Q: The target is a DUF1905 domain-containing protein: MAAGDVVRPGLGGEPVGLEFSGEVFEWRGPAPFYFVTVPQEESRLIKSVSSLLTYGWGVIPVRVRIGKTEWKTSLFPKDGLYLLPLKDKVREAESLGEGDTVMVRLEFP

The starting binder is a nanobody, numbered sequentially along its chain: QLQLVESGGGLVQAGGSMRLSCAASRNVYGIIMGWHRQAPGKQRELVAKIFLDDIDQADSVKGRFTISRDNTKNTVYLQMNSLKVEDTAVYYCAALSLFYDKDYWGQGTQVTVSS

Computed backbone of the complex, before any changes:
């Protein structure tokens, strides 16, 4: 079993979290967008509780930390996994490029 | 601000077709665009969404409904074929930015499928 840290729901409004390591990749269209893949076991865990976390779009709102940068975004489901979008300012602040491996901390509302 | 204006709803006989349009006030390529519907007495449900080159559709409409986007017109379409009475609902165009955790909603358009 290759599971990451177990996510525990907060009591009384405490945040719940998940940490993992993922690789940065580019999803290119007319303009490039960058993502980190949430690994299979963490994606499976998130999917198992997704009905409690999502609001009708199939995406999962999260607060994210990479290095010293925190921001809010939503996880996008694709091909059985979740993708974490990286905004340009985060990539620049943390000097991230395609192929880099990063430690990600997610907090769920 | 992003404004969404729907058109194309109305009354149609079962087995018929209808196309809904959603004009966005600005470019929406990097935004999730979608159609949701709410039937009487039911919760609102996602019907179809499009993001970049990824399309996802509810199982109940696969093979019958097609979402598409025209980036030059900032417009998203829902082509609905082989309509069933069960497809009767208010259809909402909606948009969601993954980076800012904001969604935007149109006012909705009624689709009524008569037997």
């Amino acid at each position: 079993m290759a599971a990451g840290d177990v996510v525990r729901p907060g009591l009384g409004g405490e945040p719940v979290g998940l940490e993992f390591s993922g690789e940065v990749f580019e999803w290119r269209g007319p303009a490039p967008f960058y993502f980190v893949t949430v690994p299979q076991e963490e994606s499976r865990l998130i999917k198992s509780v997704s009905s409690l976390l999502t609001y009708g779009w199939g995406v999962i709102p999260v607060r994210v930390r990479i290095g010293k940068t925190e921001w809010k975004t939503s996880l996008f489901p694709k091909d059985g996994l979740y993708l974490l979008p990286l905004k340009d300012k985060v990539r620049e602040a943390e000097s991230l490029g395609e192929g880099d491996t990063v430690m990600v901390r997610l907090e769920f509302p | 601000q992003l404004q969404l204006v729907e058109s194309g709803g109305g009354l149609v006989q079962a087995g018929g077709s209808m196309r809904l349009s959603c004009a966005a006030s600005r470019n929406v390529y990097g935004i999730i665009m979608g159609w949701h519907r709410q039937a009487p007495g039911k919760q609102r449900e996602l019907v179809a969404k499009i993001f970049l080159d990824d399309i996802d559709q509810a199982d109940s409409v696969k093979g019958r409904f097609t979402i598409s986007r025209d980036n030059t017109k900032n417009t998203v379409y829902l082509q609905m074929n082989s309509l069933k009475v069960e497809d009767t609902a208010v259809y909402y165009c909606a948009a969601l930015s993954l980076f800012y955790d904001k969604d935007y909603w149109g006012q909705g358009t009624q689709v009524t499928v008569s037997s």

A: All structures and binding effects here are computed estimates, untested by experiment.

Q: Would D54L, in CDR2, leave the nanobody binding any differently?

A: No, predicted binding is essentially unchanged. Leucine keeps aspartate's contacts with target Trp27 and Phe76, trading a salt bridge to Lys78 for packing. Gains and losses may cancel, and the start remains the parent sequence.

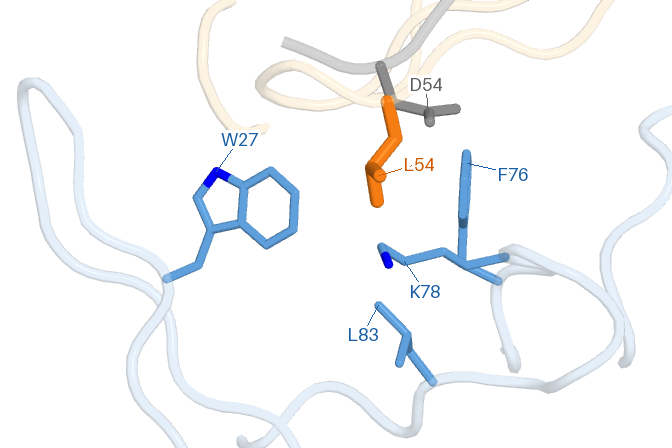
D54L beside target Trp27, Phe76 and Lys78, with the old side chain gray, the new orange and target residues blue. These views use one predicted model apiece and draw its polar contacts as dashes; the discussion ignores those that don't recur across predictions.

Q: Does G30R, in CDR1, undermine what the parent sequence does well?

A: No, it is predicted to build on it. Glycine only grazes target Phe33, whereas arginine lies against that ring and forms a salt bridge with Asp88. Length and positive charge probably both help. This mutant becomes the parent sequence.

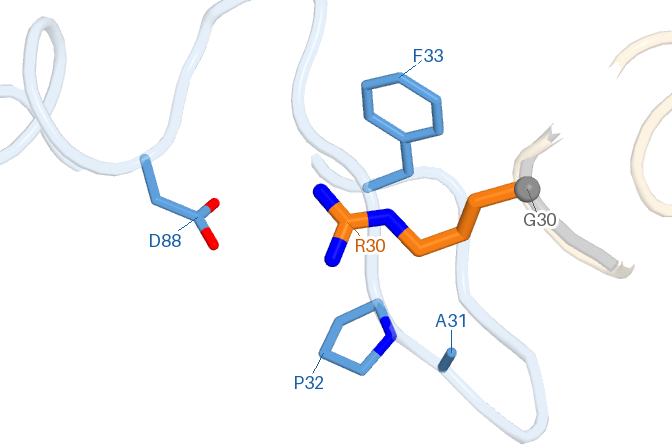
G30R near target Phe33 and Asp88.

Q: Does R30N improve recognition of the target?

A: No, predicted recognition worsens sharply. Short, neutral asparagine still meets target Phe33 but loses the salt bridge to Asp88, and binder Asp53 loses its hydrogen bond to target Trp27. Arginine stays.

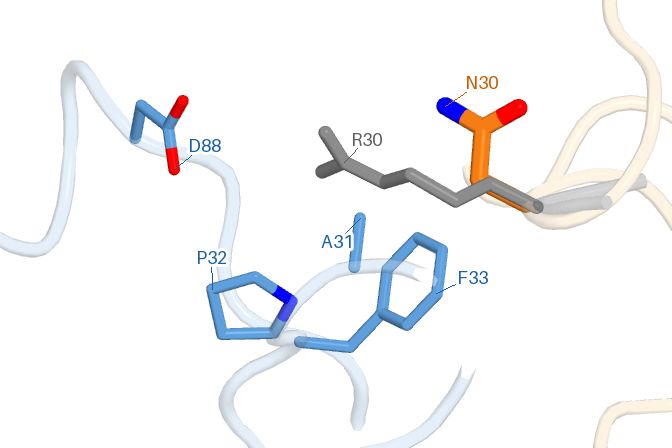
R30N near target Phe33 and Asp88.

Q: Would R30Y/G34E, both in CDR1, change binding?

A: Yes, it is expected to be far weaker. The swaps replace the salt-bridging arginine and a glycine that brushes target Trp57. No reliable pose emerges, so contacts cannot explain the loss.

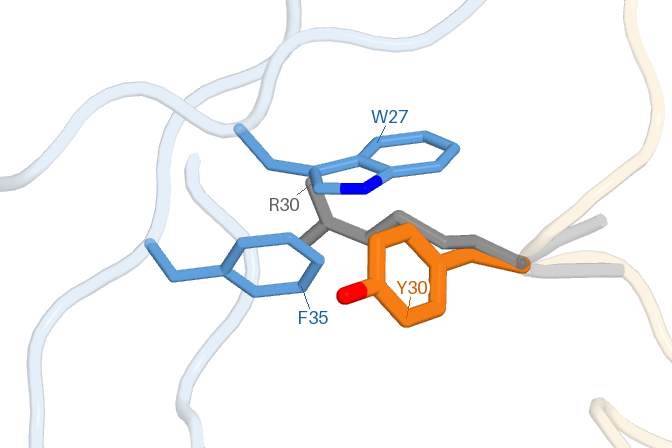
R30Y near target Trp27 and Phe35, with the old binder overlaid on the new pose.

Q: Does F51L/D103E, in CDR2 and CDR3, undercut the parent sequence?

A: No, it improves modeled binding and becomes the parent sequence. Leucine keeps phenylalanine's contacts with target Trp27, Phe33 and Phe76 but drops Phe35. Glutamate hydrogen-bonds to target Trp57, as aspartate does. These contacts offer no clear reason for the gain, and neither swap can be credited alone.

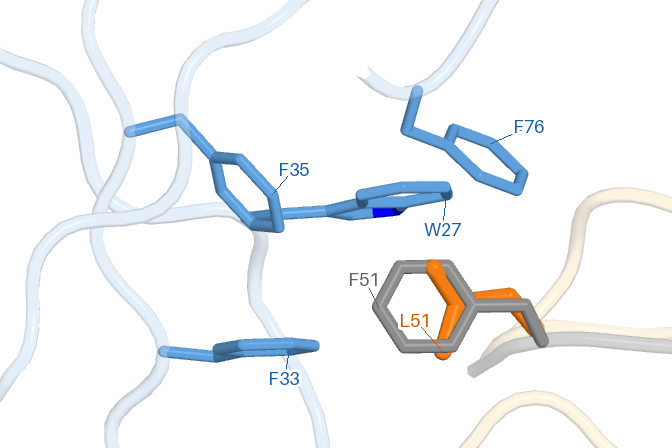
F51L among target Trp27, Phe33, Phe35 and Phe76.

Q: Does A94Y, in CDR3, confer better recognition?

A: No, computed recognition is much worse. Alanine rests against target Trp57, but with tyrosine the binder adopts another pose, placing the ring by target Pro30 and Ala31. The original site probably lacks room for it.

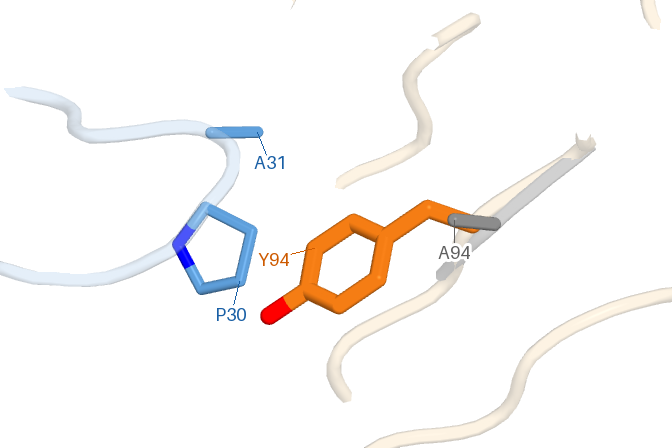
A94Y near target Pro30 and Ala31, with the old binder overlaid on the new pose.

Q: Would Y29E/L96I, in CDR1 and CDR3, bind any differently?

A: Yes, far more weakly in the prediction. Binder position 29 keeps target Ala31 but loses Pro30, while position 96 keeps target Trp57 but loses Val59. Both swaps reduce nonpolar packing, so either could be responsible.

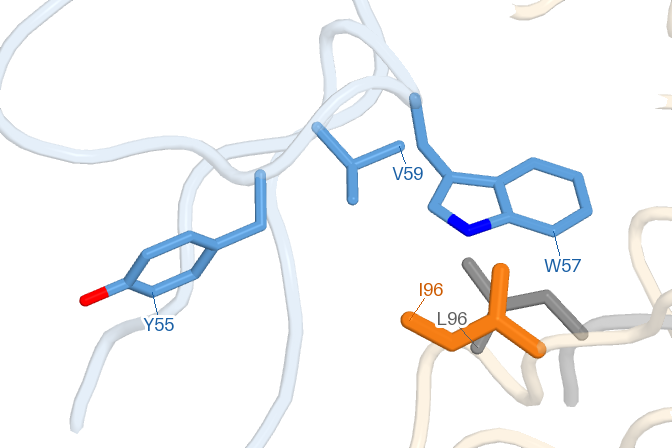
L96I near target Tyr55, Trp57 and Val59.

Q: Does R30K/D54I compromise the existing interface?

A: No, it is predicted to strengthen it, and this mutant becomes the parent sequence. Lysine retains target Phe33 but gives up arginine's other contacts, including the Asp88 salt bridge. Isoleucine keeps target Trp27, Phe76 and Lys78, adds Phe35, and removes a negative charge near target Asp79. Better packing and less repulsion may outweigh the losses, though neither swap is isolated.

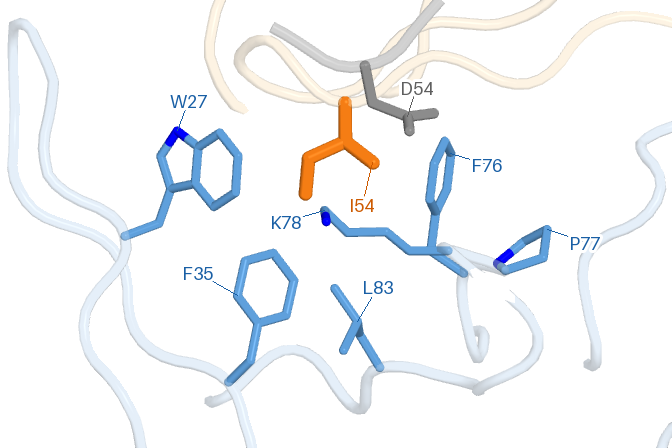
D54I among target Trp27, Phe35, Phe76 and Lys78.

Q: Does E103Y sharpen recognition?

A: No, modeled recognition worsens. Tyrosine still lies against target Trp57 but lacks glutamate's hydrogen bond, suggesting that packing alone cannot replace a well-placed acceptor. Glutamate stays.

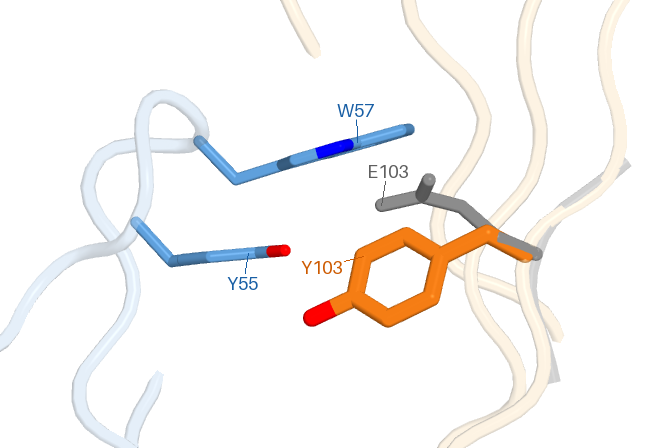
E103Y beside target Tyr55 and Trp57.

Q: Would G34L/I54M alter binding?

A: Yes, predicted binding falls steeply. Leucine presses on target Trp57, which glycine hardly reaches, and methionine adds target Leu83. However, binder Ile32 and Leu46 lose contact with that tryptophan, and binder Lys49 shifts its hydrogen bond to the backbone of target Gly58. Bulk at position 34 may disturb the tryptophan's fit, although methionine could contribute.

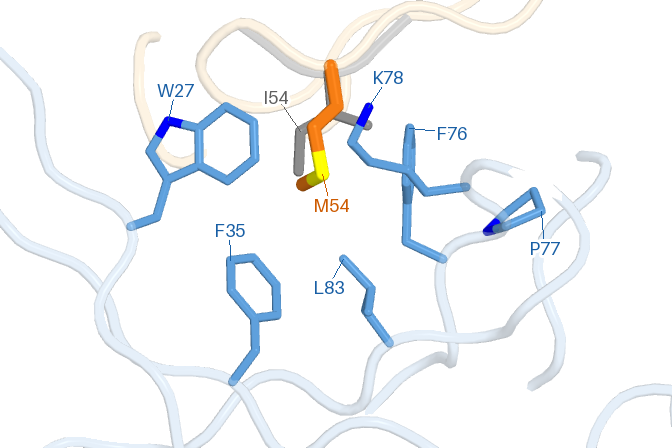
I54M among target Trp27, Phe35, Phe76, Lys78 and Leu83.

Q: Does I54Q/A94Y undermine the parent sequence?

A: Yes, severely, according to the prediction. Polar glutamine replaces an isoleucine among the target's aromatic rings, and tyrosine replaces the small alanine against target Trp57. The pose is too uncertain to interpret, but A94Y is also unfavorable alone.

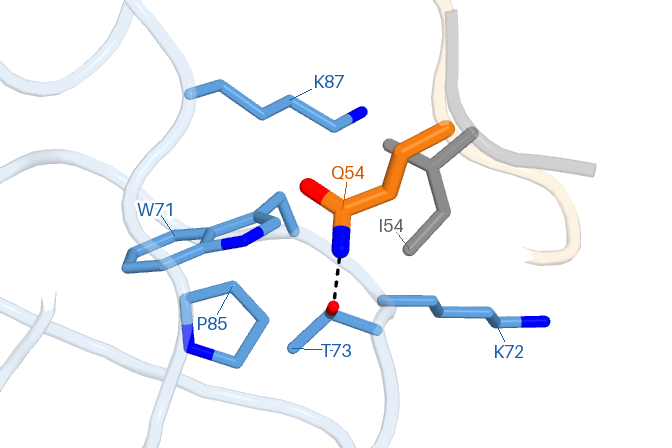
I54Q near target Trp71, Thr73 and Lys87, with the old binder overlaid on the new pose.

Q: Does L52F, in CDR2, improve recognition?

A: No, recognition is expected to decline. Both side chains touch target Trp27, Phe33 and Phe35, so the contacts leave this unexplained. The rigid ring may simply fit less comfortably.

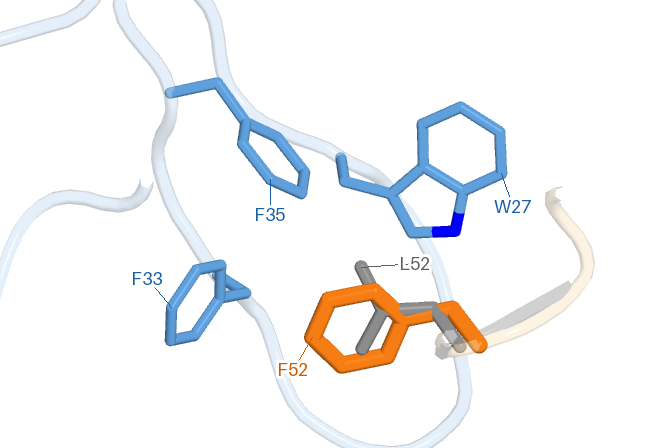
L52F among target Trp27, Phe33 and Phe35.

Q: Would K49T/L51V, both in CDR2, change the nanobody's hold?

A: Yes, its modeled hold is far weaker. Lysine hydrogen-bonds to the backbone of target Trp57 and lies against that residue, Val59, Phe76 and Pro77, while threonine merely skims Trp57. Valine keeps leucine's contact with target Phe76 but loses Phe35. Both replacements seem too short, though their effects cannot be separated.

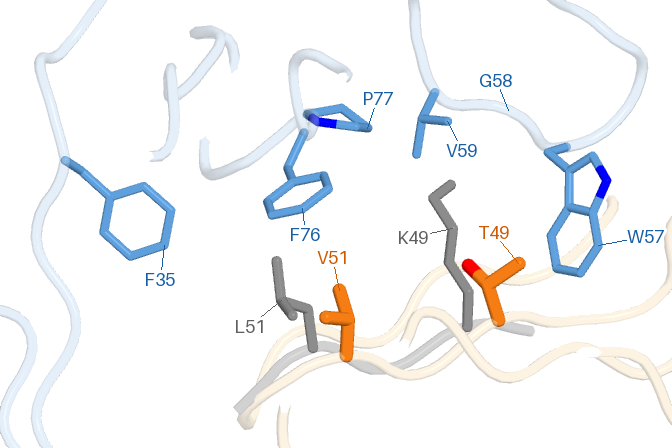
K49T/L51V near target Phe35, Trp57, Val59, Phe76 and Pro77.

Q: Does A95Y, in CDR3, detract from what already works?

A: Yes, the predicted loss is large. Alanine scarcely touches target Trp57, and the mutant has no dependable pose to explain the result. A bulky ring might disturb the binder's own structure.

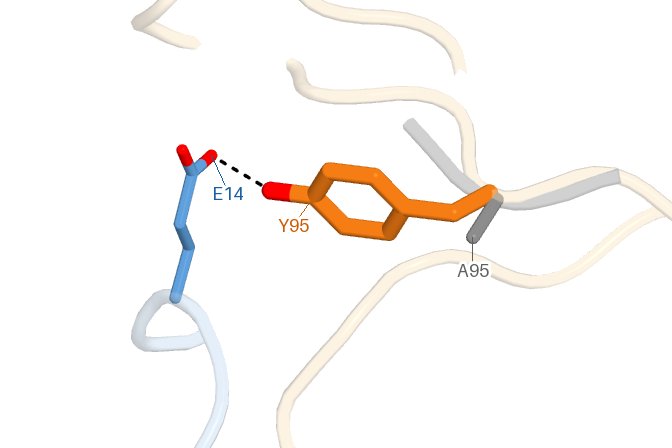
A95Y near target Glu14, with the old binder overlaid on the new pose.

Q: Does D56L/E103W, in CDR2 and CDR3, enhance recognition?

A: No, computed recognition deteriorates greatly. Leucine largely loses aspartate's contact with target Pro77. Tryptophan spreads across target Tyr55, Gly56 and Trp57 but forfeits glutamate's hydrogen bond. That echoes E103Y, though either swap may matter here.

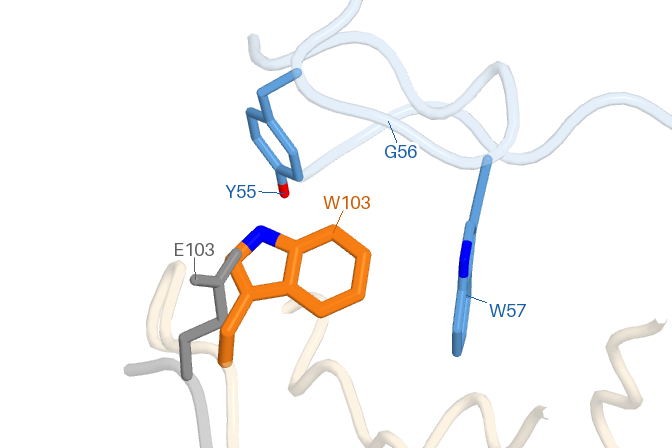
E103W beside target Tyr55, Gly56 and Trp57.

Q: Would I50R/D53I, both in CDR2, affect binding?

A: Yes, much weaker binding is predicted. Binder position 50 hardly meets target Phe76 either way, while the new isoleucine makes fuller contact with target Trp27. Elsewhere, binder Ile54 loses target Phe35 and binder Phe99 loses target Phe33, but binder Tyr29 gains contacts. This mixture does not readily explain so large a drop.

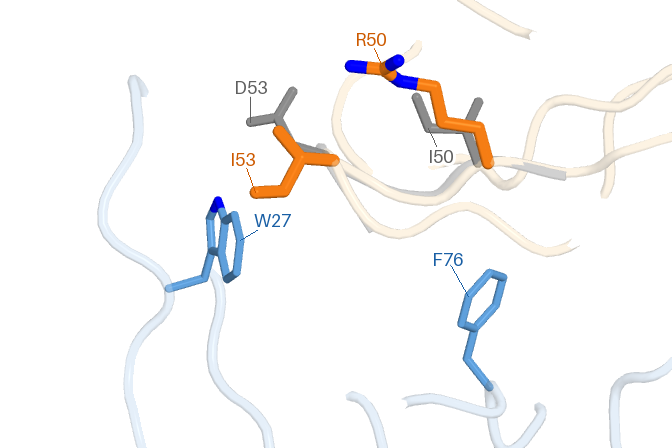
I50R/D53I near target Trp27 and Phe76.

Q: Does Y29G/I54V erode the parent sequence's strengths?

A: Yes, modeled binding suffers greatly. Glycine gives up tyrosine's packing against target Pro30, and the shorter valine no longer reaches target Phe35. Binder Lys30 gains a salt bridge to target Asp88, and binder Asp53 a hydrogen bond to target Trp27, but these apparently cannot compensate.

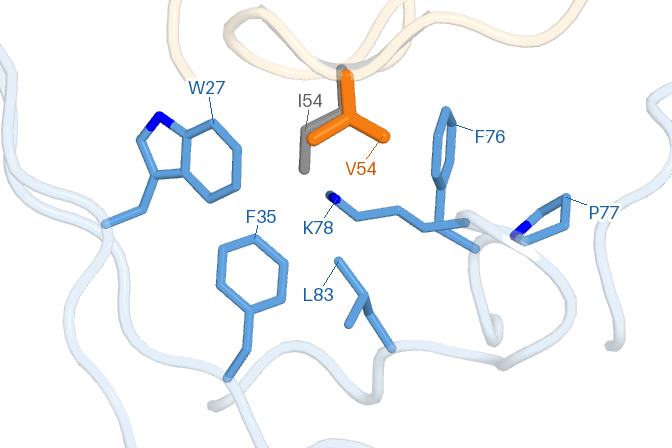
I54V among target Trp27, Phe35, Phe76 and Lys78.

Q: Does L96Y confer improved recognition?

A: No, predicted recognition worsens. Tyrosine keeps leucine's contact with target Trp57, adds Val59 and hydrogen-bonds to Ser74. Those gains do not explain the decline, though accommodating the ring may carry a cost.

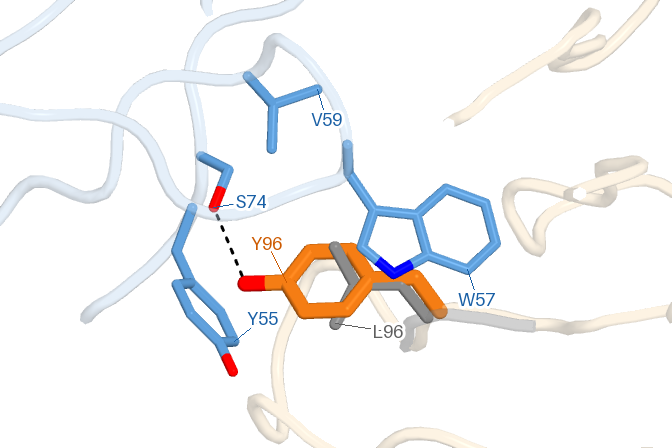
L96Y near target Trp57, Val59 and Ser74.

Q: Which design ranks highest overall?

A: The one carrying G30K/F51L/D54I/D103E relative to the start, which it far surpasses in predicted binding: QLQLVESGGGLVQAGGSMRLSCAASRNVYKIIMGWHRQAPGKQRELVAKILLDIIDQADSVKGRFTISRDNTKNTVYLQMNSLKVEDTAVYYCAALSLFYDKEYWGQGTQVTVSS

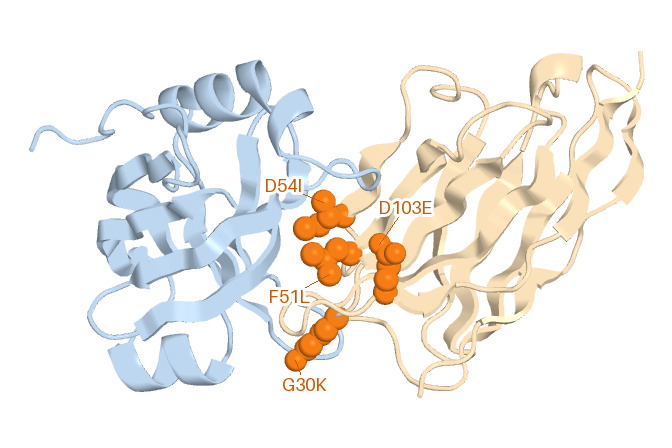
The final complex, with the target pale blue, the binder pale orange and side chains differing from the start as orange spheres.

Q: What does this target want from a binder?

A: The predictions favor a close fit around target Trp57, supplied by binder Ile32, Ala94, Leu96 and framework residues His36 and Leu46, with hydrogen bonds from a long Lys49 and an acidic Glu103. Against the target's aromatic patch of Trp27, Phe33, Phe35 and Phe76, they favor aliphatic side chains: binder Leu51, Leu52 and Ile54.

They also favor binder Tyr29 against target Pro30, and a long, positive side chain at binder position 30. Binder Leu98, Phe99 and Tyr100 cover the region around target Thr73, Pro85 and Lys87, though no swap tests them.

The modeled results argue against bulk at binder positions 34, 94 and 95, aromatic rings at 52, 96 and 103, and shorter side chains at 29, 30 and 49. The advice for 29, 34 and 49 is less certain, because it rests on paired swaps.